Biochemist: The target is a DUF2218 domain-containing protein from Sedimenticola thiotaurini, possibly just one domain of it, and the binder is a nanobody.

Target sequence: MMTVTHIATGTGDIYLKKLCHYFARQVPATYSGTKARIEFPFAPCYIDIDQRQMKISIETDNQDALTEAENRLTEQLARLTQQDASTIRWVRSEPL

Starting nanobody: EVQLVESGGGLVQAGGSLRLSCVASGIISSNSFMAWYRQPPGNERDWVATIVKKYSVYADSVKGRFTVSRDNAKNTLYLQMNSLEPEDTATYYCWDSELDIWGQGTLVTVSS

A model of the two together, with the target as the first chain:
């Protein structure tokens, strides 16, 4: 099971670095170019950016872990982008 | 002010076990990330393990040997260290993410 959010932004490279820096104190977090990986205790998190958006995805078989990841990332994204948490939307998908 | 105090360090032979404790003097949110770090003599502080709620993640060097756990009723973070090796010798620190506070550390020495 996967959940994905897209943040419309022209500064995704800055947000990617800030998110990685913030979480690197707590968990392994690495980035290279336009991609990042954060090893949350509840699920691995992947970040991909381009000129117009930042995509954040989490994949795990544990639905509670997906909810934990969504809540944690929403909180930090809202602080980082100075947006209301309610404007950050996650879309869940199943394989097949 | 909330303080973190580590204990349980000491001298142990290679292959042995120790259990470290980190007691908070006040309330730590159950939603806070808490972590163990270690600083080997003459080196930088390295991340060891992190816990949030029931979820934990470990540095590759300690996976399968160390277990982090938390007792919220006692405001205590634990690190169970098994199959200790000389390279595990370090001062071990606990850390709370929401308060951004560190303990004073507890020394673990593993002899061969």
């Amino acid at each position: 099971m996967m959940t994905v959010t897209h943040i419309a932004t022209g500064t995704g490279d800055i947000y990617l670095k800030k998110l990685c820096h913030y979480f690197a104190r707590q968990v392994p977090a690495t980035y290279s170019g336009t991609k990042a990986r954060i090893e949350f205790p509840f699920a691995p998190c992947y970040i991909d950016i381009d000129q117009r958006q930042m995509k954040i995805s989490i994949e795990t078989d544990n639905q509670d872990a997906l909810t934990e990841a969504e809540n944690r990332l929403t909180e930090q994204l809202a602080r980082l982008t100075q947006q209301d948490a309610s404007t950050i939307r996650w879309v869940r998908s199943e394989p097949l | 002010e909330v303080q973190l105090v580590e204990s349980g360090g000491g001298l142990v032979q290679a292959g042995g076990s120790l259990r470290l404790s980190c007691v908070a003097s006040g309330i730590i949110s159950s939603n806070s990330f808490m972590a163990w770090y270690r600083q080997p003599p003459g080196n930088e502080r390295d991340w060891v393990a992190t816990i949030v709620k029931k979820y934990s993640v470990y540095a590759d060097s300690v996976k399968g040997r160390f277990t982090v756990s938390r007792d919220n009723a006692k405001n205590t973070l634990y690190l169970q260290m098994n199959s200790l090796e000389p390279e595990d010798t370090a001062t071990y620190y606990c850390w709370d993410s929401e308060l951004d506070i560190w303990g004073q550390g507890t020394l673990v020495t593993v002899s061969s």

Where do they meet?

Structural biologist: Numbering each chain sequentially, the site spans the target's helical R25 and Q26, a nonpolar patch of V27, P28, F40, P41 and F42, and a helix bearing E68 and R72. The nanobody uses its three CDRs plus framework residues Y37 and W47. All structures and outcomes here are computed predictions, judged at the interface, rather than measurements.

Biochemist: Each candidate puts mutations into the working design, the best nanobody up to that point. What do N31→Y and F33→W in CDR1 do?

Structural biologist: Predicted affinity is much lower. Originally, N31 makes a backbone hydrogen bond to the target's R72, and F33 rests against its Q26, F40, P41, F42 and R72. The candidate has no reliable placement, so crowding by two larger rings is only a guess.

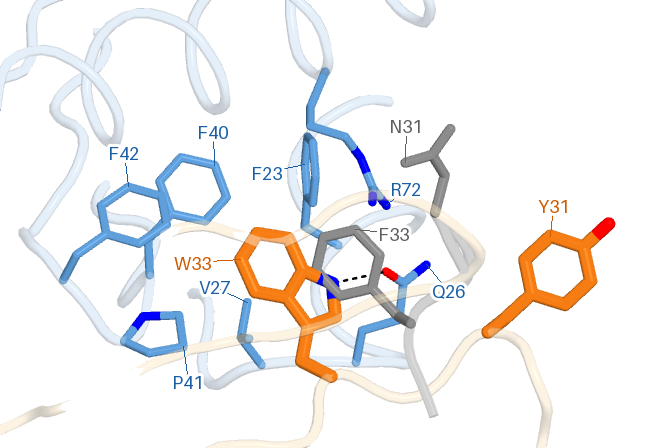
F33→W and N31→Y near the target's Q26, F40, F42 and R72, with old side chains gray, new ones orange and target residues blue. Each close-up shows one of several predicted models, with close polar atoms joined by dashes; some don't hold up in repeat predictions, and the text doesn't count them.

Biochemist: And N31→Y alone?

Structural biologist: It is predicted to impair binding, though less than the pair. The arrangement is again uncertain, including the bond to the target's R72. Both mutations seem unfavorable in this setting.

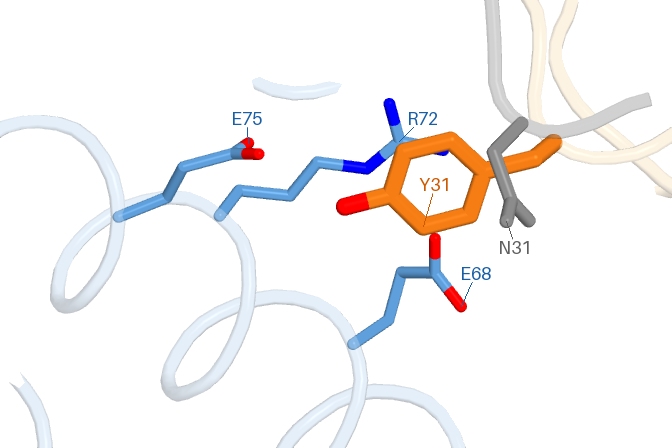
N31→Y beside the target's E68, R72 and E75.

Biochemist: How about K54→R in CDR2 with D100→Y in CDR3?

Structural biologist: That candidate is predicted to bind more weakly. K54 only grazes the target's D64, whereas D100 forms a salt bridge with its R25. Tyrosine cannot supply that charge, a plausible cause, but the pose is unresolved and either mutation could contribute.

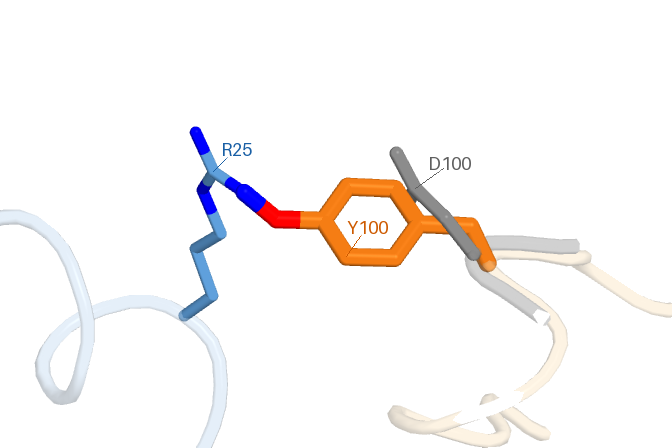
D100→Y beside the target's R25.

Biochemist: What happens with S56→E in CDR2?

Structural biologist: The nanobody is less likely to bind, by the model. Serine merely brushes the target's P41, and the glutamate version cannot be placed with confidence, so the contacts don't explain the result.

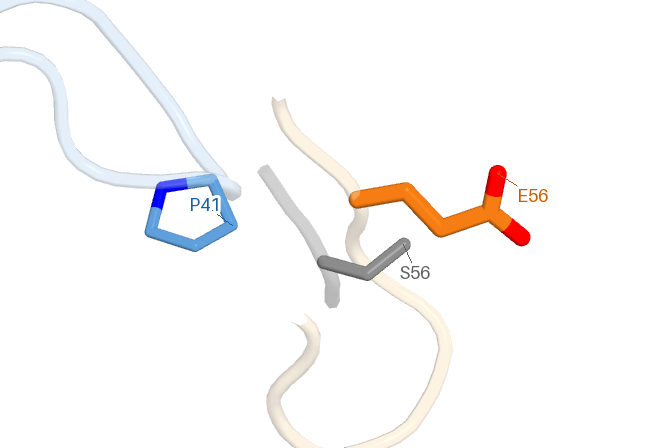
S56→E near the target's P41.

Biochemist: What about F33→W with Y55→W in CDR2?

Structural biologist: Predicted affinity is higher, and this becomes the working design. W33 keeps the phenylalanine's partners and adds the target's F23 and V27. W55 still covers the target's P41, F42 and A65 and now reaches D64 and E68. The binder's K54 also gains a salt bridge to D64, though its K53 sits near the target's like-charged R72. Broader rings probably cover the patch better, but neither can take sole credit.

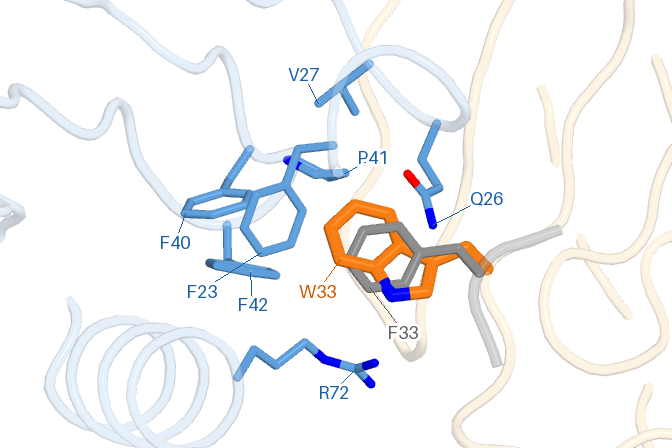
F33→W among the target's F23, Q26, V27, F40, P41, F42 and R72.

Biochemist: From there, W55→Y with W95→D in CDR3?

Structural biologist: Predicted binding is far weaker, with no dependable pose. The pair shrinks the ring over the target's P41 and F42 and removes the one against its R25 and Q26. Aspartate might look like a partner for arginine, but it offers little surface for packing.

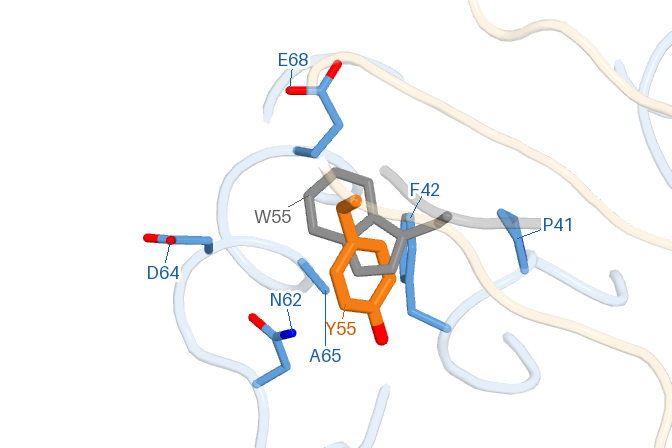
W55→Y near the target's P41, F42, D64, A65 and E68.

Biochemist: And W33→L with D100→Y?

Structural biologist: They are predicted to impair binding severely. Leucine has less surface than tryptophan for the target's F23, F40 and F42, and tyrosine gives up the charge pairing with its R25. Without a trustworthy structure, I cannot divide the cost.

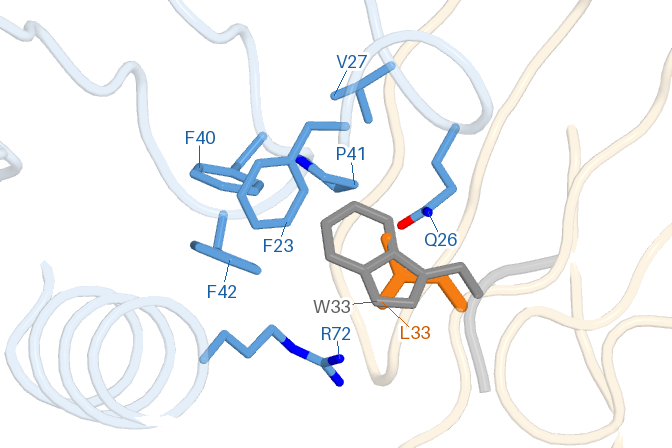
W33→L facing the target's F23, Q26, F40, F42 and R72.

Biochemist: What does T50→N do in CDR2?

Structural biologist: Predicted affinity falls sharply. T50 hydrogen-bonds to the backbone of the target's Q26 and nestles against Q26 and V27. Asparagine can hydrogen-bond too, yet no clear pose emerges, suggesting that threonine's short, branched shape matters.

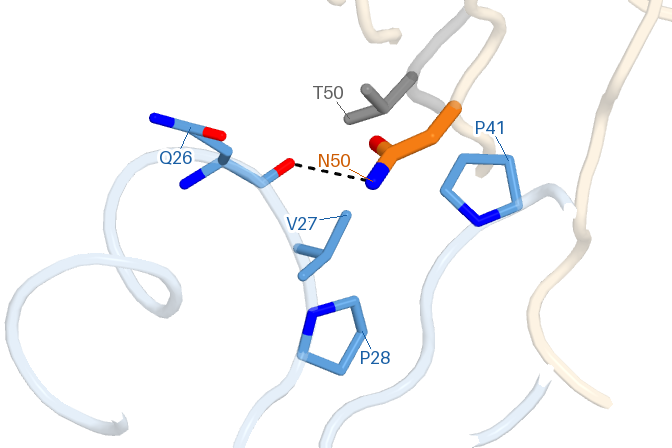
T50→N near the target's Q26, V27, P28 and P41.

Biochemist: And T50→L with K54→H?

Structural biologist: The candidate is much less likely to bind, by the model, and its position is uncertain. Leucine lacks the hydroxyl for the target's Q26 backbone, and mostly neutral histidine is a poor stand-in for lysine opposite its D64. Either loss could matter.

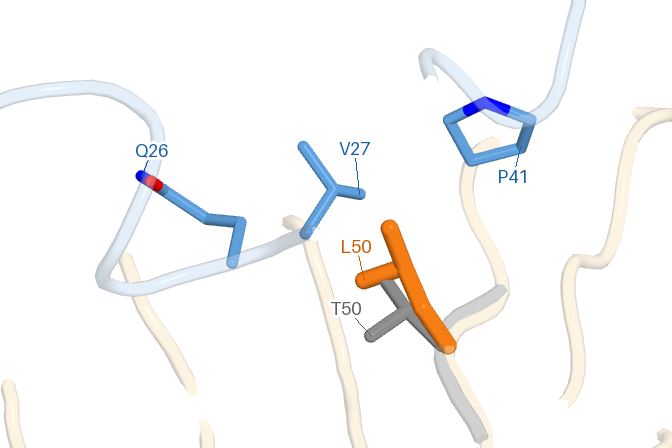
T50→L, overlaid on the earlier design's pose, near the target's Q26, V27 and P41.

Biochemist: How does V52→I in CDR2 fare?

Structural biologist: It is predicted to bind more weakly. Isoleucine keeps valine's contacts with the target's P41 and F42 and adds R72, but the binder's W33 loses touch with the target's F23. The extra carbon may disturb an already snug fit.

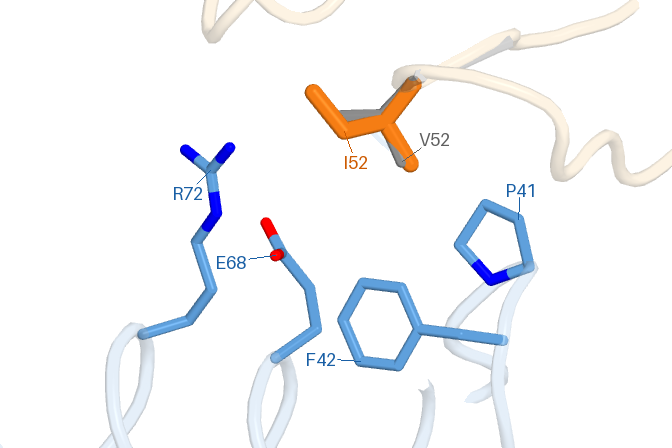
V52→I beside the target's P41, F42, E68 and R72.

Biochemist: What about V57→K, also in CDR2?

Structural biologist: That is predicted to improve binding, and it joins the working design. Lysine preserves valine's contact with the target's P41 and adds a salt bridge to its E39. The likely advantage is a hydrocarbon stem that still packs, with a charged tip that reaches the acid.

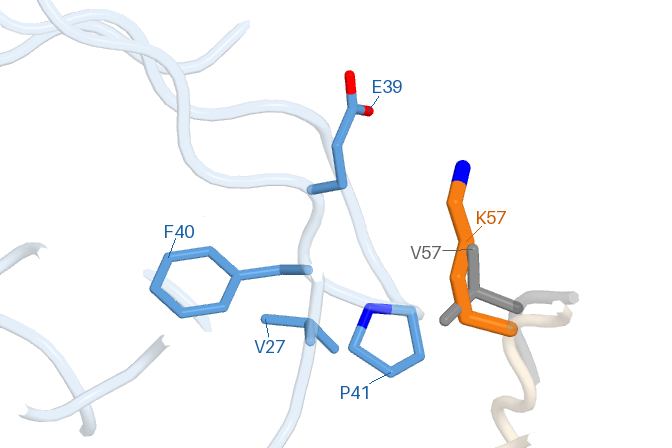
V57→K near the target's V27, E39, F40 and P41.

Biochemist: Now N31→Y with S97→N in CDR3?

Structural biologist: The pair is predicted to bind more tightly, and both are carried forward. Y31 retains the backbone bond to the target's R72, lies against R72 and E75, and hydrogen-bonds to E75. N97 meets the target's Q26 more fully than serine, while the binder's T50 loses contact with the target's V27. Since N31→Y alone lowers predicted affinity in the starting nanobody, its effect appears to depend on the surrounding residues.

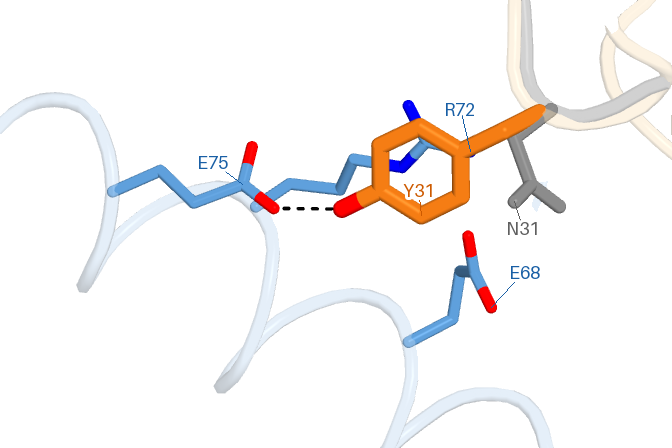
N31→Y beside the target's E68, R72 and E75.

Biochemist: What do T50→Y and K54→R give?

Structural biologist: Much lower predicted affinity, and no settled pose. Arginine keeps the charge that pairs with the target's D64, so I suspect the bulky tyrosine, replacing a small residue bonded to the target's Q26 backbone. The pair cannot establish that.

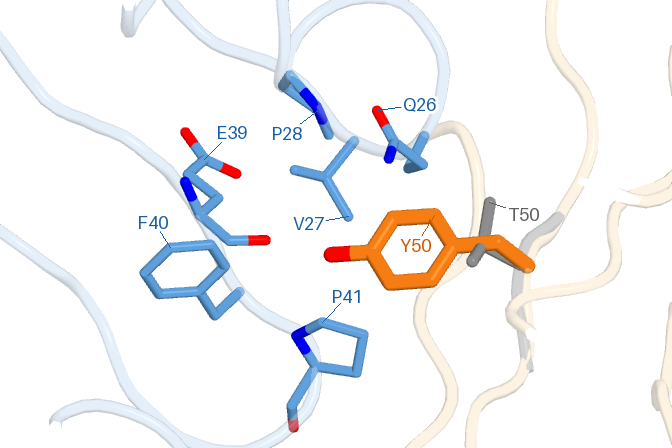
T50→Y, overlaid on the earlier design's pose, near the target's Q26, V27, F40 and P41.

Biochemist: And S56→G with D100→G?

Structural biologist: By the model, binding becomes far less likely, and the placement is unreliable. S56 has only a marginal contact with the target's P41, but removing D100 forfeits the salt bridge to its R25. Glycines may also loosen both loops.

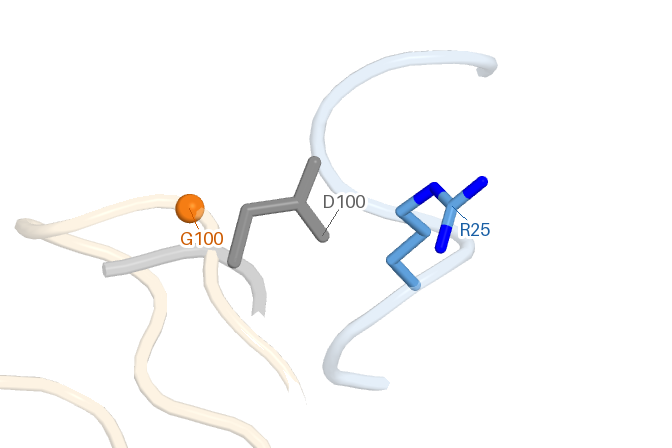
D100→G beside the target's R25.

Biochemist: What if W55→Y and K57→V restore those starting residues?

Structural biologist: Predicted affinity drops steeply. No convincing pose remains, but valine cannot bridge to the target's E39, and tyrosine offers less surface to its P41, F42 and nearby helix. The individual costs are unknown.

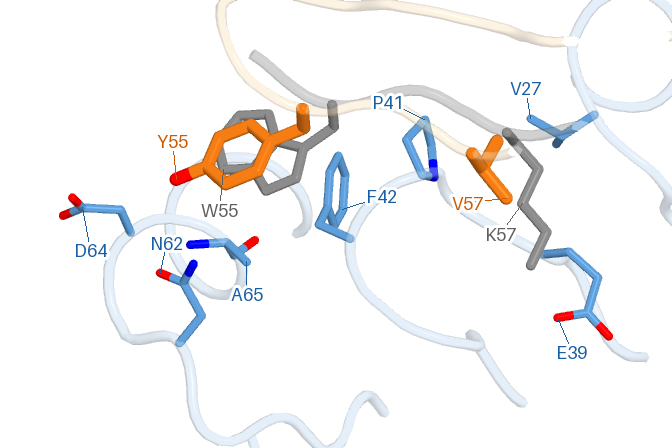
W55→Y and K57→V near the target's E39, P41, F42, D64 and A65.

Biochemist: How about W33→F with K53→N in CDR2?

Structural biologist: The candidate is predicted to bind much more weakly. Phenylalanine keeps most of tryptophan's partners but loses the target's P41, and asparagine hardly reaches its E68, where lysine made a salt bridge. The binder's T50 regains the target's V27, but Y31 no longer lies against the target's E75. Both mutations shorten the reach, and either may be responsible.

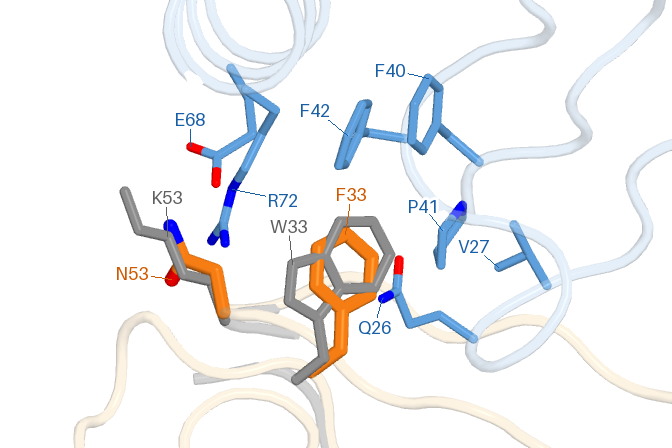
W33→F and K53→N near the target's F40, P41, F42, E68 and R72.

Biochemist: What does W95→T do by itself?

Structural biologist: It is predicted to impair binding heavily. Threonine only skims the target's R25 and Q26, which tryptophan covers. The target's V27 trades contact with the binder's W47 for W33 and T50, and the binder's K57 loses its bridge to the target's E39. The large ring apparently helps seat the whole interface.

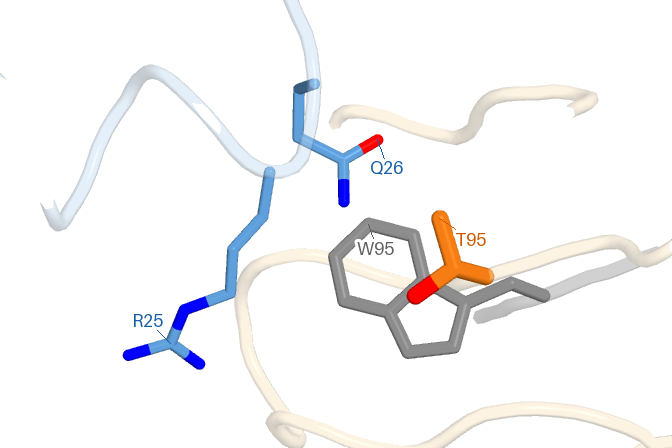
W95→T facing the target's R25 and Q26.

Biochemist: And K53→Y?

Structural biologist: Predicted affinity is lower. Tyrosine removes the like charge near the target's R72, but loses the salt bridge to its E68 and finds no lasting partner. The binder's Y31 shifts from R72 and E75 toward E68, which W33 now hydrogen-bonds. Lysine's attraction seems worth the nearby repulsion.

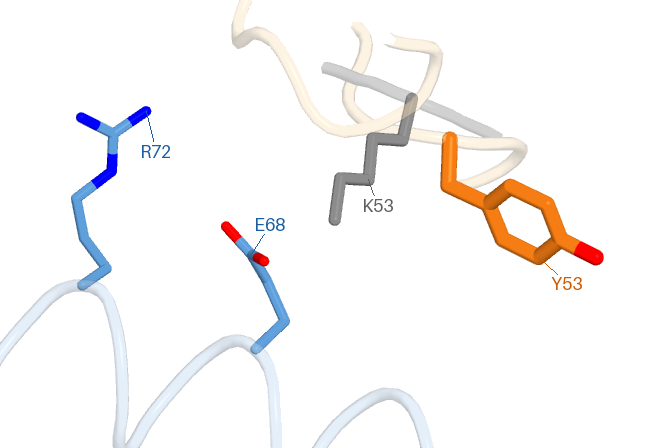
K53→Y near the target's E68 and R72.

Biochemist: What about Y31→S?

Structural biologist: It is predicted to bind more weakly. Serine keeps the backbone bond to the target's R72, but loses the ring's packing and the hydrogen bond to its E75. The binder's N97 gains a hydrogen bond to the target's Q26, evidently too little to compensate. This supports a contribution from the tyrosine side chain itself.

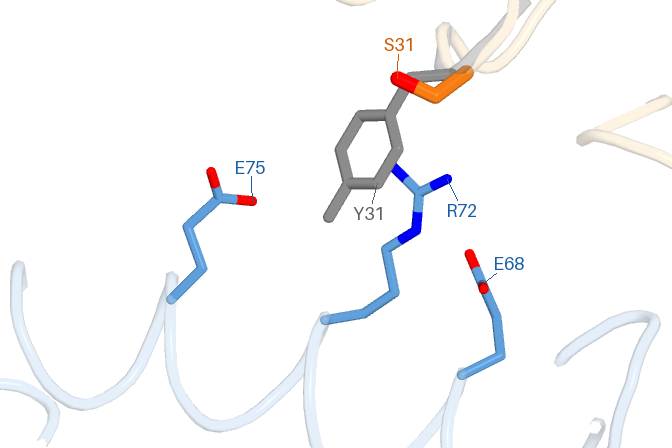
Y31→S beside the target's E68, R72 and E75.

Biochemist: Which design comes out best overall?

Structural biologist: The working design carrying N31→Y, F33→W, Y55→W, V57→K and S97→N. Its predicted affinity is far higher than the starting nanobody's, and its interface is modelled with confidence.

Final nanobody: EVQLVESGGGLVQAGGSLRLSCVASGIISSYSWMAWYRQPPGNERDWVATIVKKWSKYADSVKGRFTVSRDNAKNTLYLQMNSLEPEDTATYYCWDNELDIWGQGTLVTVSS

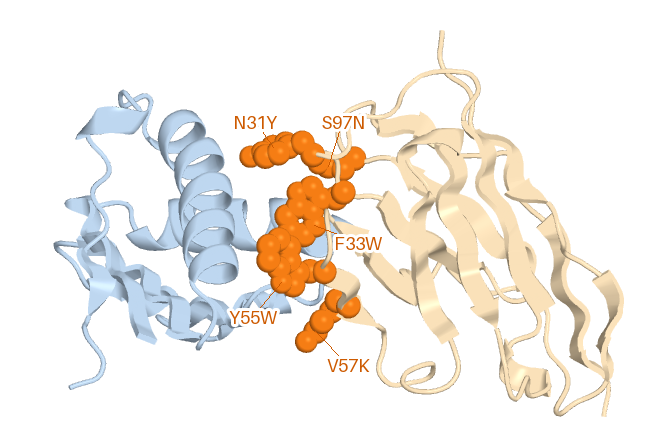
The whole final complex, with the target pale blue, the binder pale orange and side chains that differ from the start as orange spheres.

Biochemist: So what does this target want from a binder?

Structural biologist: The predictions favor broad aromatic side chains: binder W33 and W55 over the target's P41 and F42 patch, and W95 against its R25 and Q26. With the other mutations present, they also favor Y31 beside the target's R72 and E75. Compact residues suit the spaces between, with binder V52 against the patch and T50 bonding to the target's Q26 backbone. Framework Y37 and W47 also bond to the target's backbone, though neither is varied here.

Around that core, the predictions favor complementary charges: binder K57 for the target's E39, K53 for E68, K54 for D64 and D100 for R25. The evidence is less direct for K54 and D100, and for N97 against the target's Q26, because they change only alongside other mutations.

They argue against shrinking the aromatics, replacing T50, enlarging V52, putting glutamate at binder position 56 or removing the paired charges. Whether any of these nanobodies really binds remains unknown.